Editing a nanobody against a Luteococcus nuclear transport factor 2 family protein

The starting design was a 119-residue nanobody that sat against strands and loops of a nuclear transport factor 2 family protein from Luteococcus, making contact mainly through CDR1 and CDR3. Every structure here, and every gain, loss or lack of change, was computed and not measured.

Target sequence: MTGLEQEGAGEQQELVELNRRIGEAESAADRDFFEALLCEQFVMQRPTGRLDDRAALLDGLATGAVRRTEQVKVQTFGERRAVVTCLVTKWQETEGGATGPGADAACFHNLRVFIRDGHAAPWRLLAWLNEPHPTR

Starting nanobody: QVKLQESGGGLVQPGESLTLSCAVSVRLSDVIRAGWYRQAPGKQREMVASITINGITNYLDSVKGRFTVSRDNTKNTVKLQMNSLKPEDTAIYYCNALVELPSGTDHYWGQGTQVTVSS

A model of the two together, with the target as the first chain:
């Protein structure tokens, strides 16, 4: 095992964890998290084709949904760029609390583009495509 | 505030038809997918029919050829034409819409309308 291989594994794990935290931060309407994460030139394409900028995403944050992030796949391009895809299931928490997704769940494919200024710099989110799963 | 209101349910004889209608309080151009679910006593809610913003439909196998889902963007309604009804189709039918809002995209549900096909 070379240092590159171990460094690559840690980098992938960092991005996997970051992408799970995005779902949690959305559910918490955590504005501070997104203000730190989003690039100034951030763009998001919504399912209708609407393009939201940084301000639109921040202003649209709302609580009430529970999210589960799965199938996180990370591809890095050098040390400064990454593309992450994942599947997010989103549903409303029932009064009892502990129930997983039911018939009210919505499922989304996500593609997110991350950049950073250098090896030790934090990842920032540059672009996000959110697309509804065709049948779920 | 997104609101869905079903209508058109009732009691019918086997082989008869019903049309369910769902009035949607937002423009259908913001509704990415809409459809109908049903729940019979003692059973889980199941998808019956859906239609996407692009007109792609999907049906439960047991209703294919008998049921047709459609959207009317000018009337802001989603309809389910139910032909050749069987006692097994007896259930509460719920309208559902996956709606894109500035705060995100979520499912919204109506309160349901009863369809009873006499045995």
């Amino acid at each position: 095992m070379t240092g590159l291989e171990q460094e690559g594994a840690g980098e992938q794990q960092e991005l996997v964890e970051l992408n799970r935290r995005i779902g949690e931060a959305e559910s918490a309407a955590d504005r501070d998290f997104f203000e730190a994460l989003l690039c100034e030139q951030f763009v998001m394409q919504r399912p209708t084709g609407r393009l939201d900028d940084r301000a639109a995403l921040l202003d649209g944050l709302a609580t009430g949904a529970v999210r589960r992030t799965e199938q996180v796949k990370v591809q890095t391009f050098g040390e400064r760029r990454a593309v992450v895809t994942c599947l997010v299931t989103k549903w409303q928490e029932t009064e009892g609390g502990a129930t997983g997704p039911g018939a009210d769940a919505a499922c989304f494919h996500n593609l997110r583009v991350f950049i950073r200024d250098g090896h030790a710099a934090p990842w920032r989110l540059l672009a996000w495509l959110n697309e509804p799963h065709p049948t779920r | 505030q997104v609101k869905l209101q079903e209508s058109g349910g009732g009691l019918v004889q086997p082989g008869e038809s019903l049309t369910l209608s769902c009035a949607v309080s937002v423009r259908l151009s913001d509704v990415i997918r809409a459809g109908w679910y049903r729940q019979a006593p003692g059973k889980q809610r199941e998808m019956v029919a859906s239609i996407t913003i692009n007109g792609i439909t999907n049906y439960l196998d047991s209703v294919k050829g008998r049921f047709t889902v459609s959207r009317d963007n000018t009337k802001n309604t989603v309809k389910l034409q139910m032909n050749s009804l069987k006692p097994e189709d007896t259930a509460i039918y719920y309208c559902n819409a996956l709606v894109e809002l500035p705060s995100g995209t979520d499912h919204y549900w109506g309160q349901g309308t009863q369809v009873t096909v006499s045995s």

Numbering runs sequentially along each chain, with no antibody scheme. In CDR1, Ile32 lay against target Pro47, Thr48 and Pro132, while Arg33 hydrogen-bonded to the backbone of target His133 and Arg136. In CDR3, Glu100 engaged target Arg46, Thr48 and Arg50, Thr105 and Asp106 met target Lys90, and His107 lay along target residues 104 to 106. Framework Trp109 rested on target Ala103 and Asp104. Each candidate was made from the best design so far, called the template, and compared with it.

S103F, in CDR3, was predicted to be strongly damaging. Ser103 had only grazed target Gly60 and Ala62, and the phenylalanine version could not be placed reliably. A large ring may not fit there, though such light contact does little to explain the loss.

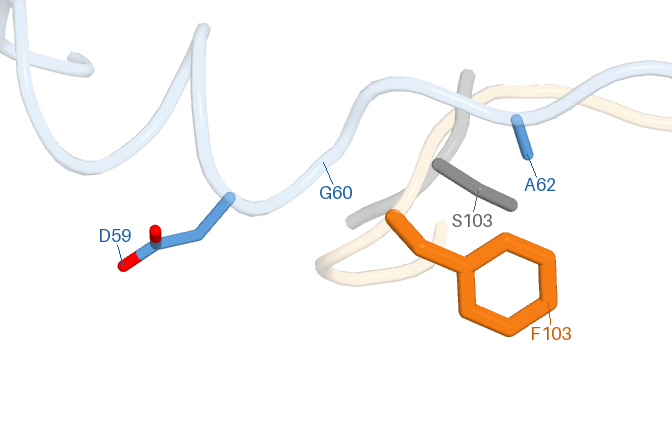
S103F beside target Asp59, Gly60 and Ala62, with the old side chain gray, the new one orange and target residues blue. Throughout, dashed lines are the polar contacts of just the one model drawn; the text goes by what most predictions agree on, which may be fewer bonds.

With I32L in CDR1, predicted affinity was lower. Ile32 had nestled against target Pro47, Thr48 and Pro132, whereas leucine left the binding mode uncertain. The two are equally large and similarly hydrophobic, which suggests that the position of the branch mattered.

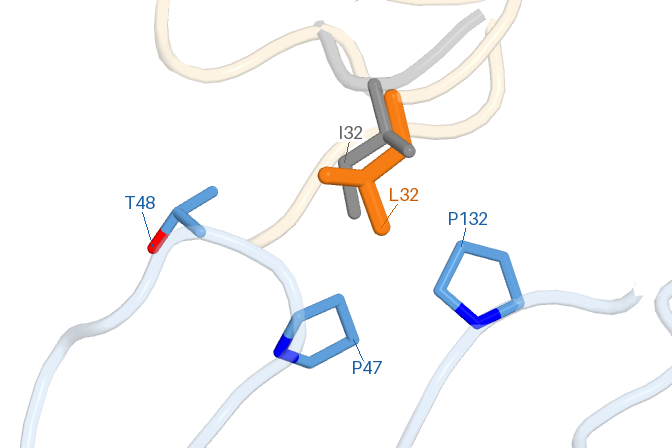
I32L with target Pro47, Thr48 and Pro132.

L98F, in CDR3, was predicted to be highly deleterious. Leu98 had made only faint contact with target Ala106 and Pro132, and no dependable complex emerged with phenylalanine. The rigid ring may have crowded the target or the nanobody's own loops.

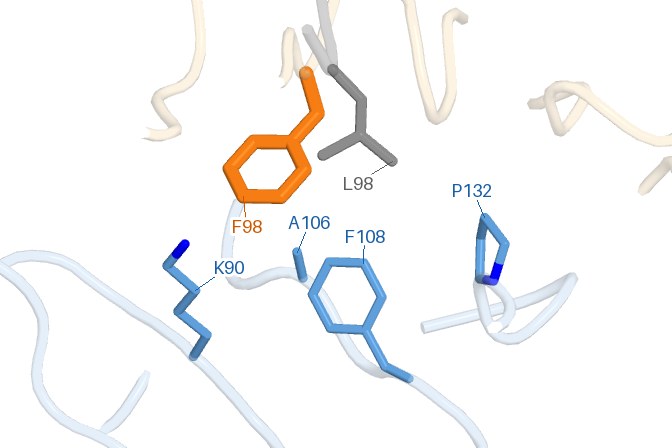
L98F near target Lys90, Ala106, Phe108 and Pro132.

L98A gave much lower predicted affinity, again without a trustworthy placement. Alanine would leave most of leucine's space near target Ala106 and Pro132 empty. Since both enlarging and shrinking it were costly, Leu98 may have been a closely fitted support for CDR3, a role its sparse target contacts would not reveal.

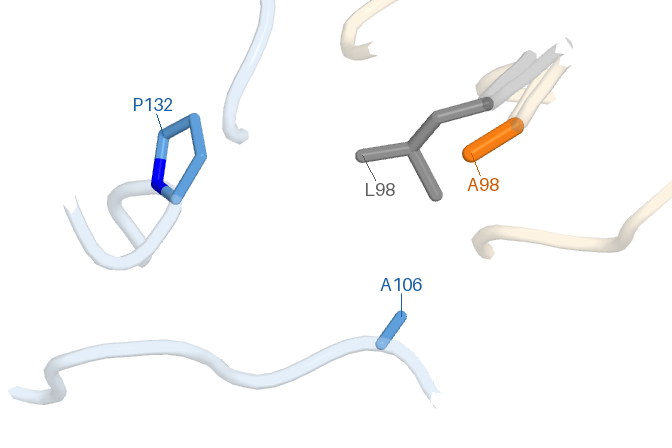
L98A near target Ala106 and Pro132.

D106N, in CDR3, was predicted to be damaging. Asp106 had formed a salt bridge with target Lys90, and the candidate's contacts could not be resolved with confidence. Asparagine keeps nearly the same shape without the charge, so lost attraction to the lysine is a plausible cause.

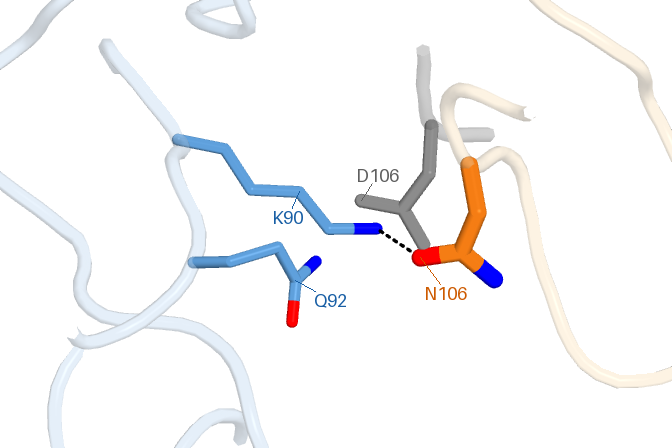
D106N with target Lys90 and Gln92.

Predicted affinity was lower for E100D in CDR3. Glu100 had lain against target Arg46 and Thr48, hydrogen-bonded to both the side chain and backbone of Thr48, and formed a salt bridge with Arg50. Aspartate gave no reliable arrangement. It keeps the charge but is one methylene shorter, perhaps too short to reach these partners together.

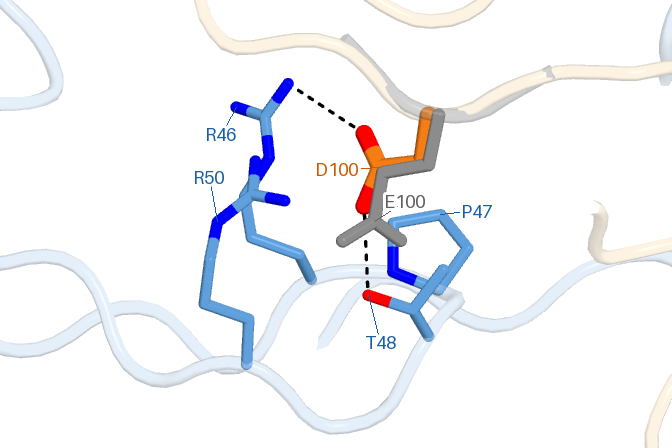
E100D with target Arg46, Pro47, Thr48 and Arg50.

E100L was predicted to be deleterious, and its position on the target was uncertain. Leucine offers nonpolar bulk, but its side chain can neither hydrogen-bond to target Thr48 nor pair with Arg50. The site appeared to need a carboxylate at glutamate's length.

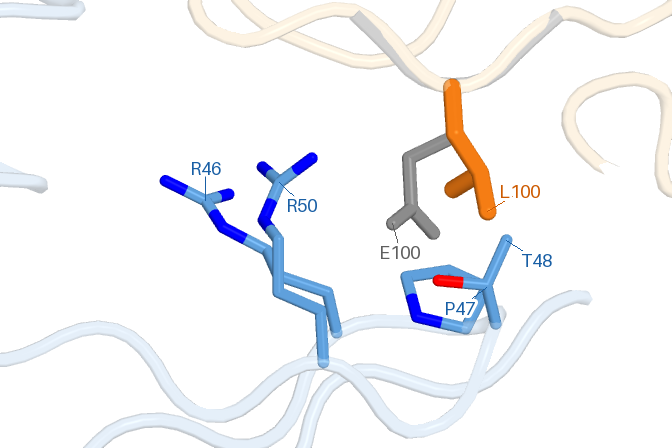
E100L laid onto the earlier design's pose, with target Arg46, Pro47, Thr48 and Arg50.

R33Y, in CDR1, was predicted to be neutral. Arg33 had hydrogen-bonded to the backbone of target His133 and Arg136. Tyrosine bonded to the backbone of target Cys107 and His133, and set its ring against Ala106, Phe108 and Pro132. Nanobody Ile32, Thr52 and Ile53 also gained contact with target Phe108, Pro132 and Thr48, respectively. However, nanobody Thr105 lost its hold on target Lys90 and Phe108, and the Asp106 salt bridge disappeared. Gains and losses seem to have cancelled, and the template kept arginine.

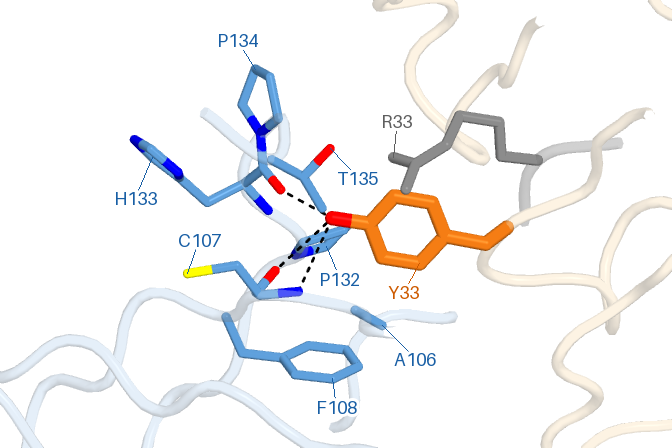
R33Y with target Ala106, Cys107, Phe108, Pro132, His133, Pro134 and Thr135.

For D106S, predicted affinity was lower. Serine is short and uncharged, so it could not reproduce the salt bridge to target Lys90, and no convincing complex was obtained. Like the asparagine result, this suggested that a negative charge near that lysine was useful.

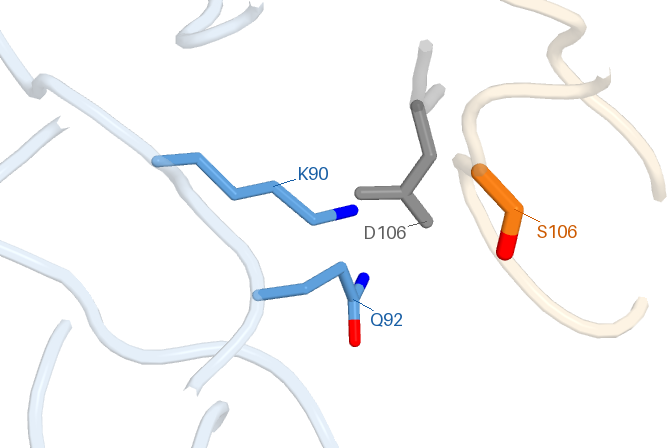
D106S with target Lys90 and Gln92.

H107P, in CDR3, was predicted to be advantageous. His107 had touched target Asp104 and Ala106 and hydrogen-bonded to the backbone of Ala105. Proline kept only the Ala106 contact, and nanobody Trp109 lost touch with target Ala103. The contacts therefore do not explain the gain, although proline restricts the backbone and may have held CDR3 in a suitable shape. This candidate became the template.

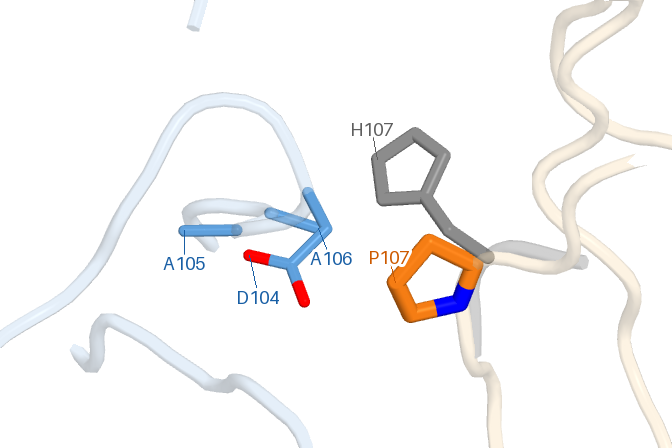
H107P with target Asp104, Ala105 and Ala106.

E100K, made on that template, was predicted to be severely damaging. It replaced the acid that had bound target Thr48 and Arg50 with a positive charge, and no credible binding mode remained. Repulsion from target Arg46 and Arg50 would explain why charge reversal cost so much.

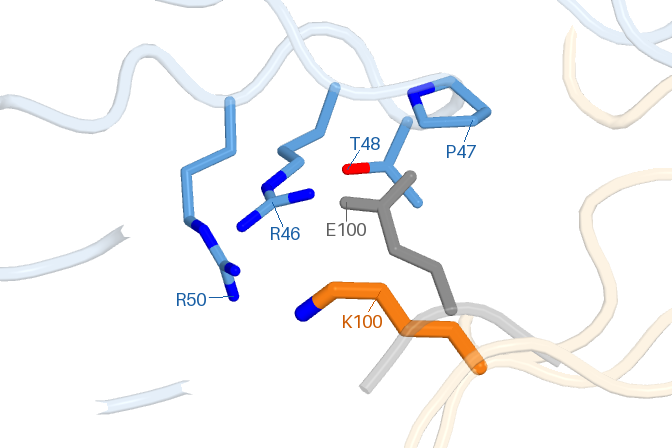
E100K with target Arg46, Pro47, Thr48 and Arg50.

T52F, in CDR2, gave higher predicted affinity. Thr52 had made no consistent contact, while phenylalanine reached target Pro132, His133 and Pro134. Proline rings make good partners for an aromatic face, which probably helped. Nanobody Arg33 also gave up its bond to the target His133 backbone and gained bonds to the backbone of Asp104 and Ala105, while framework Tyr37 bonded to the backbone of target Ala103. The template now carried H107P/T52F.

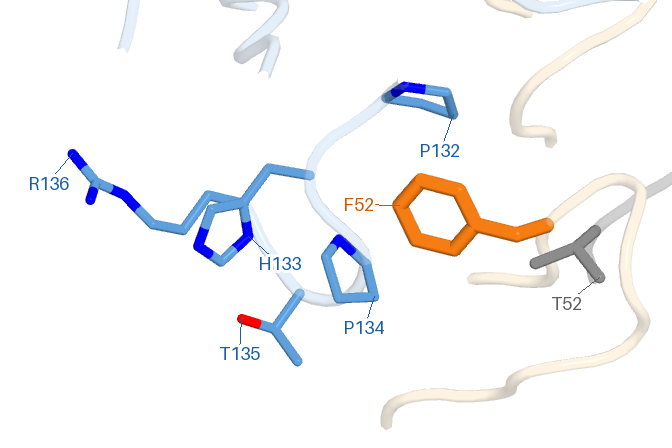
T52F with target Pro132, His133, Pro134, Thr135 and Arg136.

F52K was predicted to be strongly deleterious. Where the ring had covered target Pro132 through Pro134, lysine merely brushed Pro134. Nanobody Arg33 lost its bonds to target Asp104 and Ala105, and Asn58 lost its bond to the Pro134 backbone, though Leu98 gained contact with target Phe108. Like the original threonine, lysine lacks a broad nonpolar face, which this stretch seemed to favor.

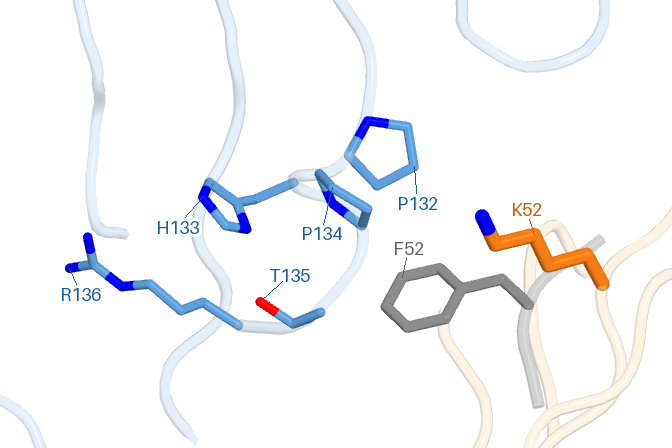
F52K with target Pro132, His133, Pro134, Thr135 and Arg136.

R33Y was tried again on the H107P/T52F template, and predicted affinity was much lower. Arg33 now hydrogen-bonded to the backbone of target Asp104, Ala105 and Arg136, and the tyrosine version could not be positioned with confidence. Arginine may have become harder to replace in its new role, or Phe52 may have taken space near target Pro132 that tyrosine had used. A neutral edit in one background need not stay neutral in another.

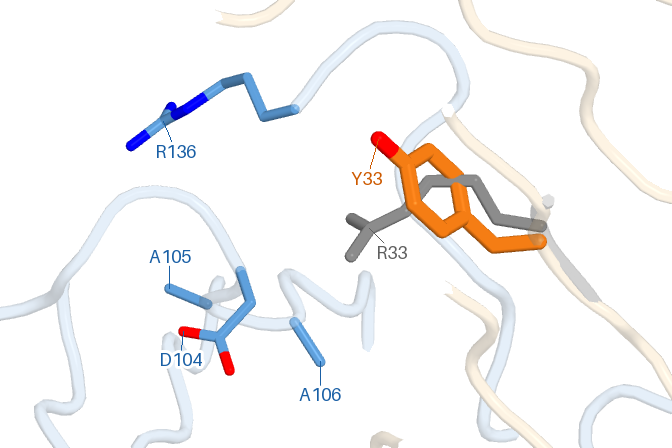
R33Y laid onto the earlier design's pose, with target Asp104, Ala105, Ala106 and Arg136.

T105E, in CDR3, was predicted to be beneficial. Thr105 had touched target Phe108 and hydrogen-bonded to Lys90 through its own backbone. Glutamate kept both interactions, added contact with target Pro47, and formed salt bridges with Arg46 and Lys90. Nanobody Ile56 and Pro107 gained contact with target Pro134 and Gln92, respectively, while Ile32 lost target Thr48 and Asp106 lost its salt bridge. The longer acid apparently took over Lys90 while also reaching the arginine. The template became H107P/T52F/T105E.

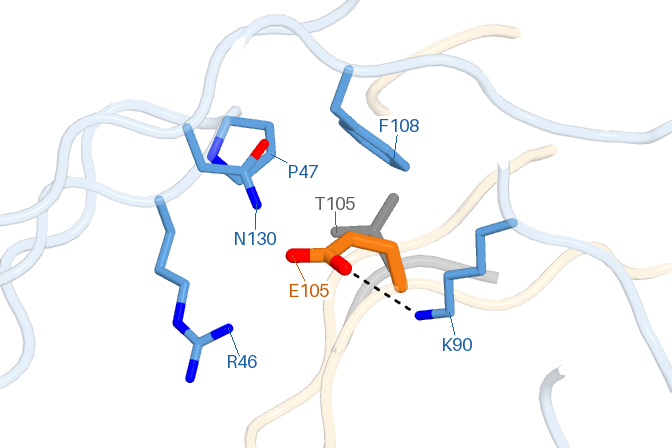
T105E with target Arg46, Pro47, Lys90, Phe108 and Asn130.

With R33V, predicted affinity was far lower. Arg33 had bonded to the backbone of target Asp104 and Ala105, whereas valine made no lasting contact. Nanobody Asn58 also lost contact with target Thr135, and Asp106 and Trp109 lost hydrogen bonds to target Gln92 and Asp104, respectively. Valine has neither the reach nor a side-chain donor for that loop, and the loss seems to have loosened the wider interface.

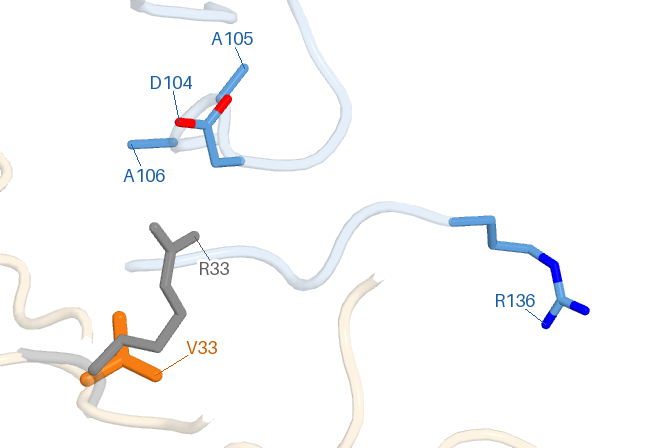
R33V with target Asp104, Ala105, Ala106 and Arg136.

P102A, in CDR3, was predicted to be tolerated, with no real change. Proline and alanine both only skimmed target Arg50 and Gly60, suggesting that the ring contributed little. The template kept Pro102.

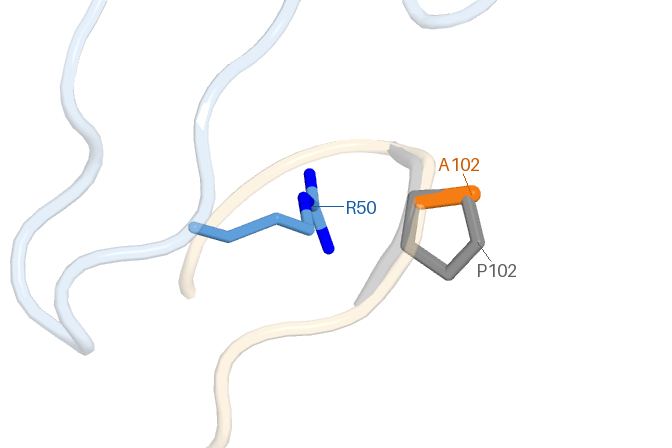
P102A near target Arg50.

N58I, in CDR2, was predicted to be neutral. Asn58 had hydrogen-bonded to the backbone of target Pro134 and leaned on Thr135. Isoleucine gave up the bond but lay against both residues, apparently an even trade of polar for nonpolar contact. The template kept Asn58.

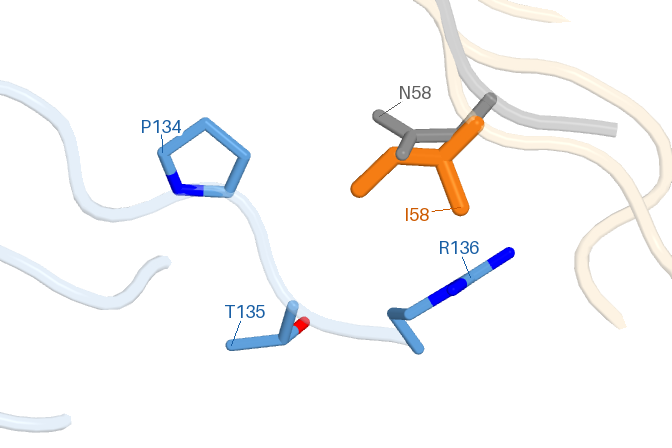
N58I with target Pro134, Thr135 and Arg136.

The best design overall was H107P/T52F/T105E. It was predicted to be much better than the start, and its interface was modelled with confidence.

Final nanobody: QVKLQESGGGLVQPGESLTLSCAVSVRLSDVIRAGWYRQAPGKQREMVASIFINGITNYLDSVKGRFTVSRDNTKNTVKLQMNSLKPEDTAIYYCNALVELPSGEDPYWGQGTQVTVSS

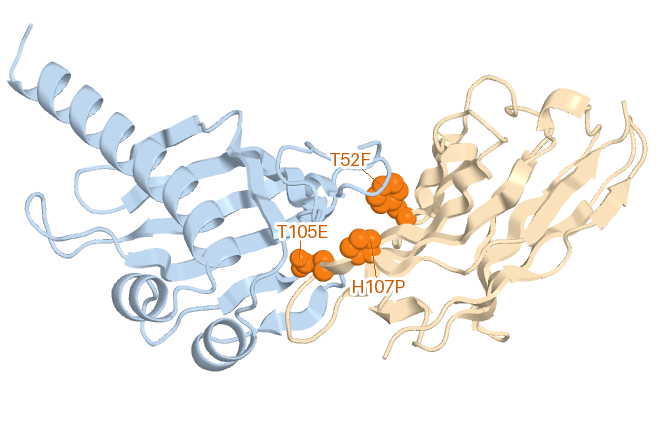
The whole final complex, with the target pale blue, the nanobody pale orange and the side chains that differ from the start as orange spheres.

For this target, the predictions favor acids that can reach its basic patch. Nanobody Glu100 served target Thr48 and Arg50, and Glu105 spanned target Arg46 and Lys90. A shorter, nonpolar or positive side chain at 100 was disfavored. Asp106 ended up hydrogen-bonded to target Gln92, and its uncharged replacements were tested only while it still paired with Lys90.

The predictions also favor nonpolar surfaces against the target's prolines, with nanobody Ile32 on Pro47 and Pro132 and the Phe52 ring on Pro132 and Pro134. They favor a long hydrogen-bond donor, Arg33, for the backbone of target Asp104 and Ala105, along with leucine at nanobody position 98 and proline at 107. Positions 58 and 102 accepted the substitutions tried. The changes to avoid were leucine at 32, lysine at 52, a much larger or smaller residue at 98, a bulky ring at 103, and replacing Arg33 with tyrosine or valine once Pro107 and Phe52 were in place.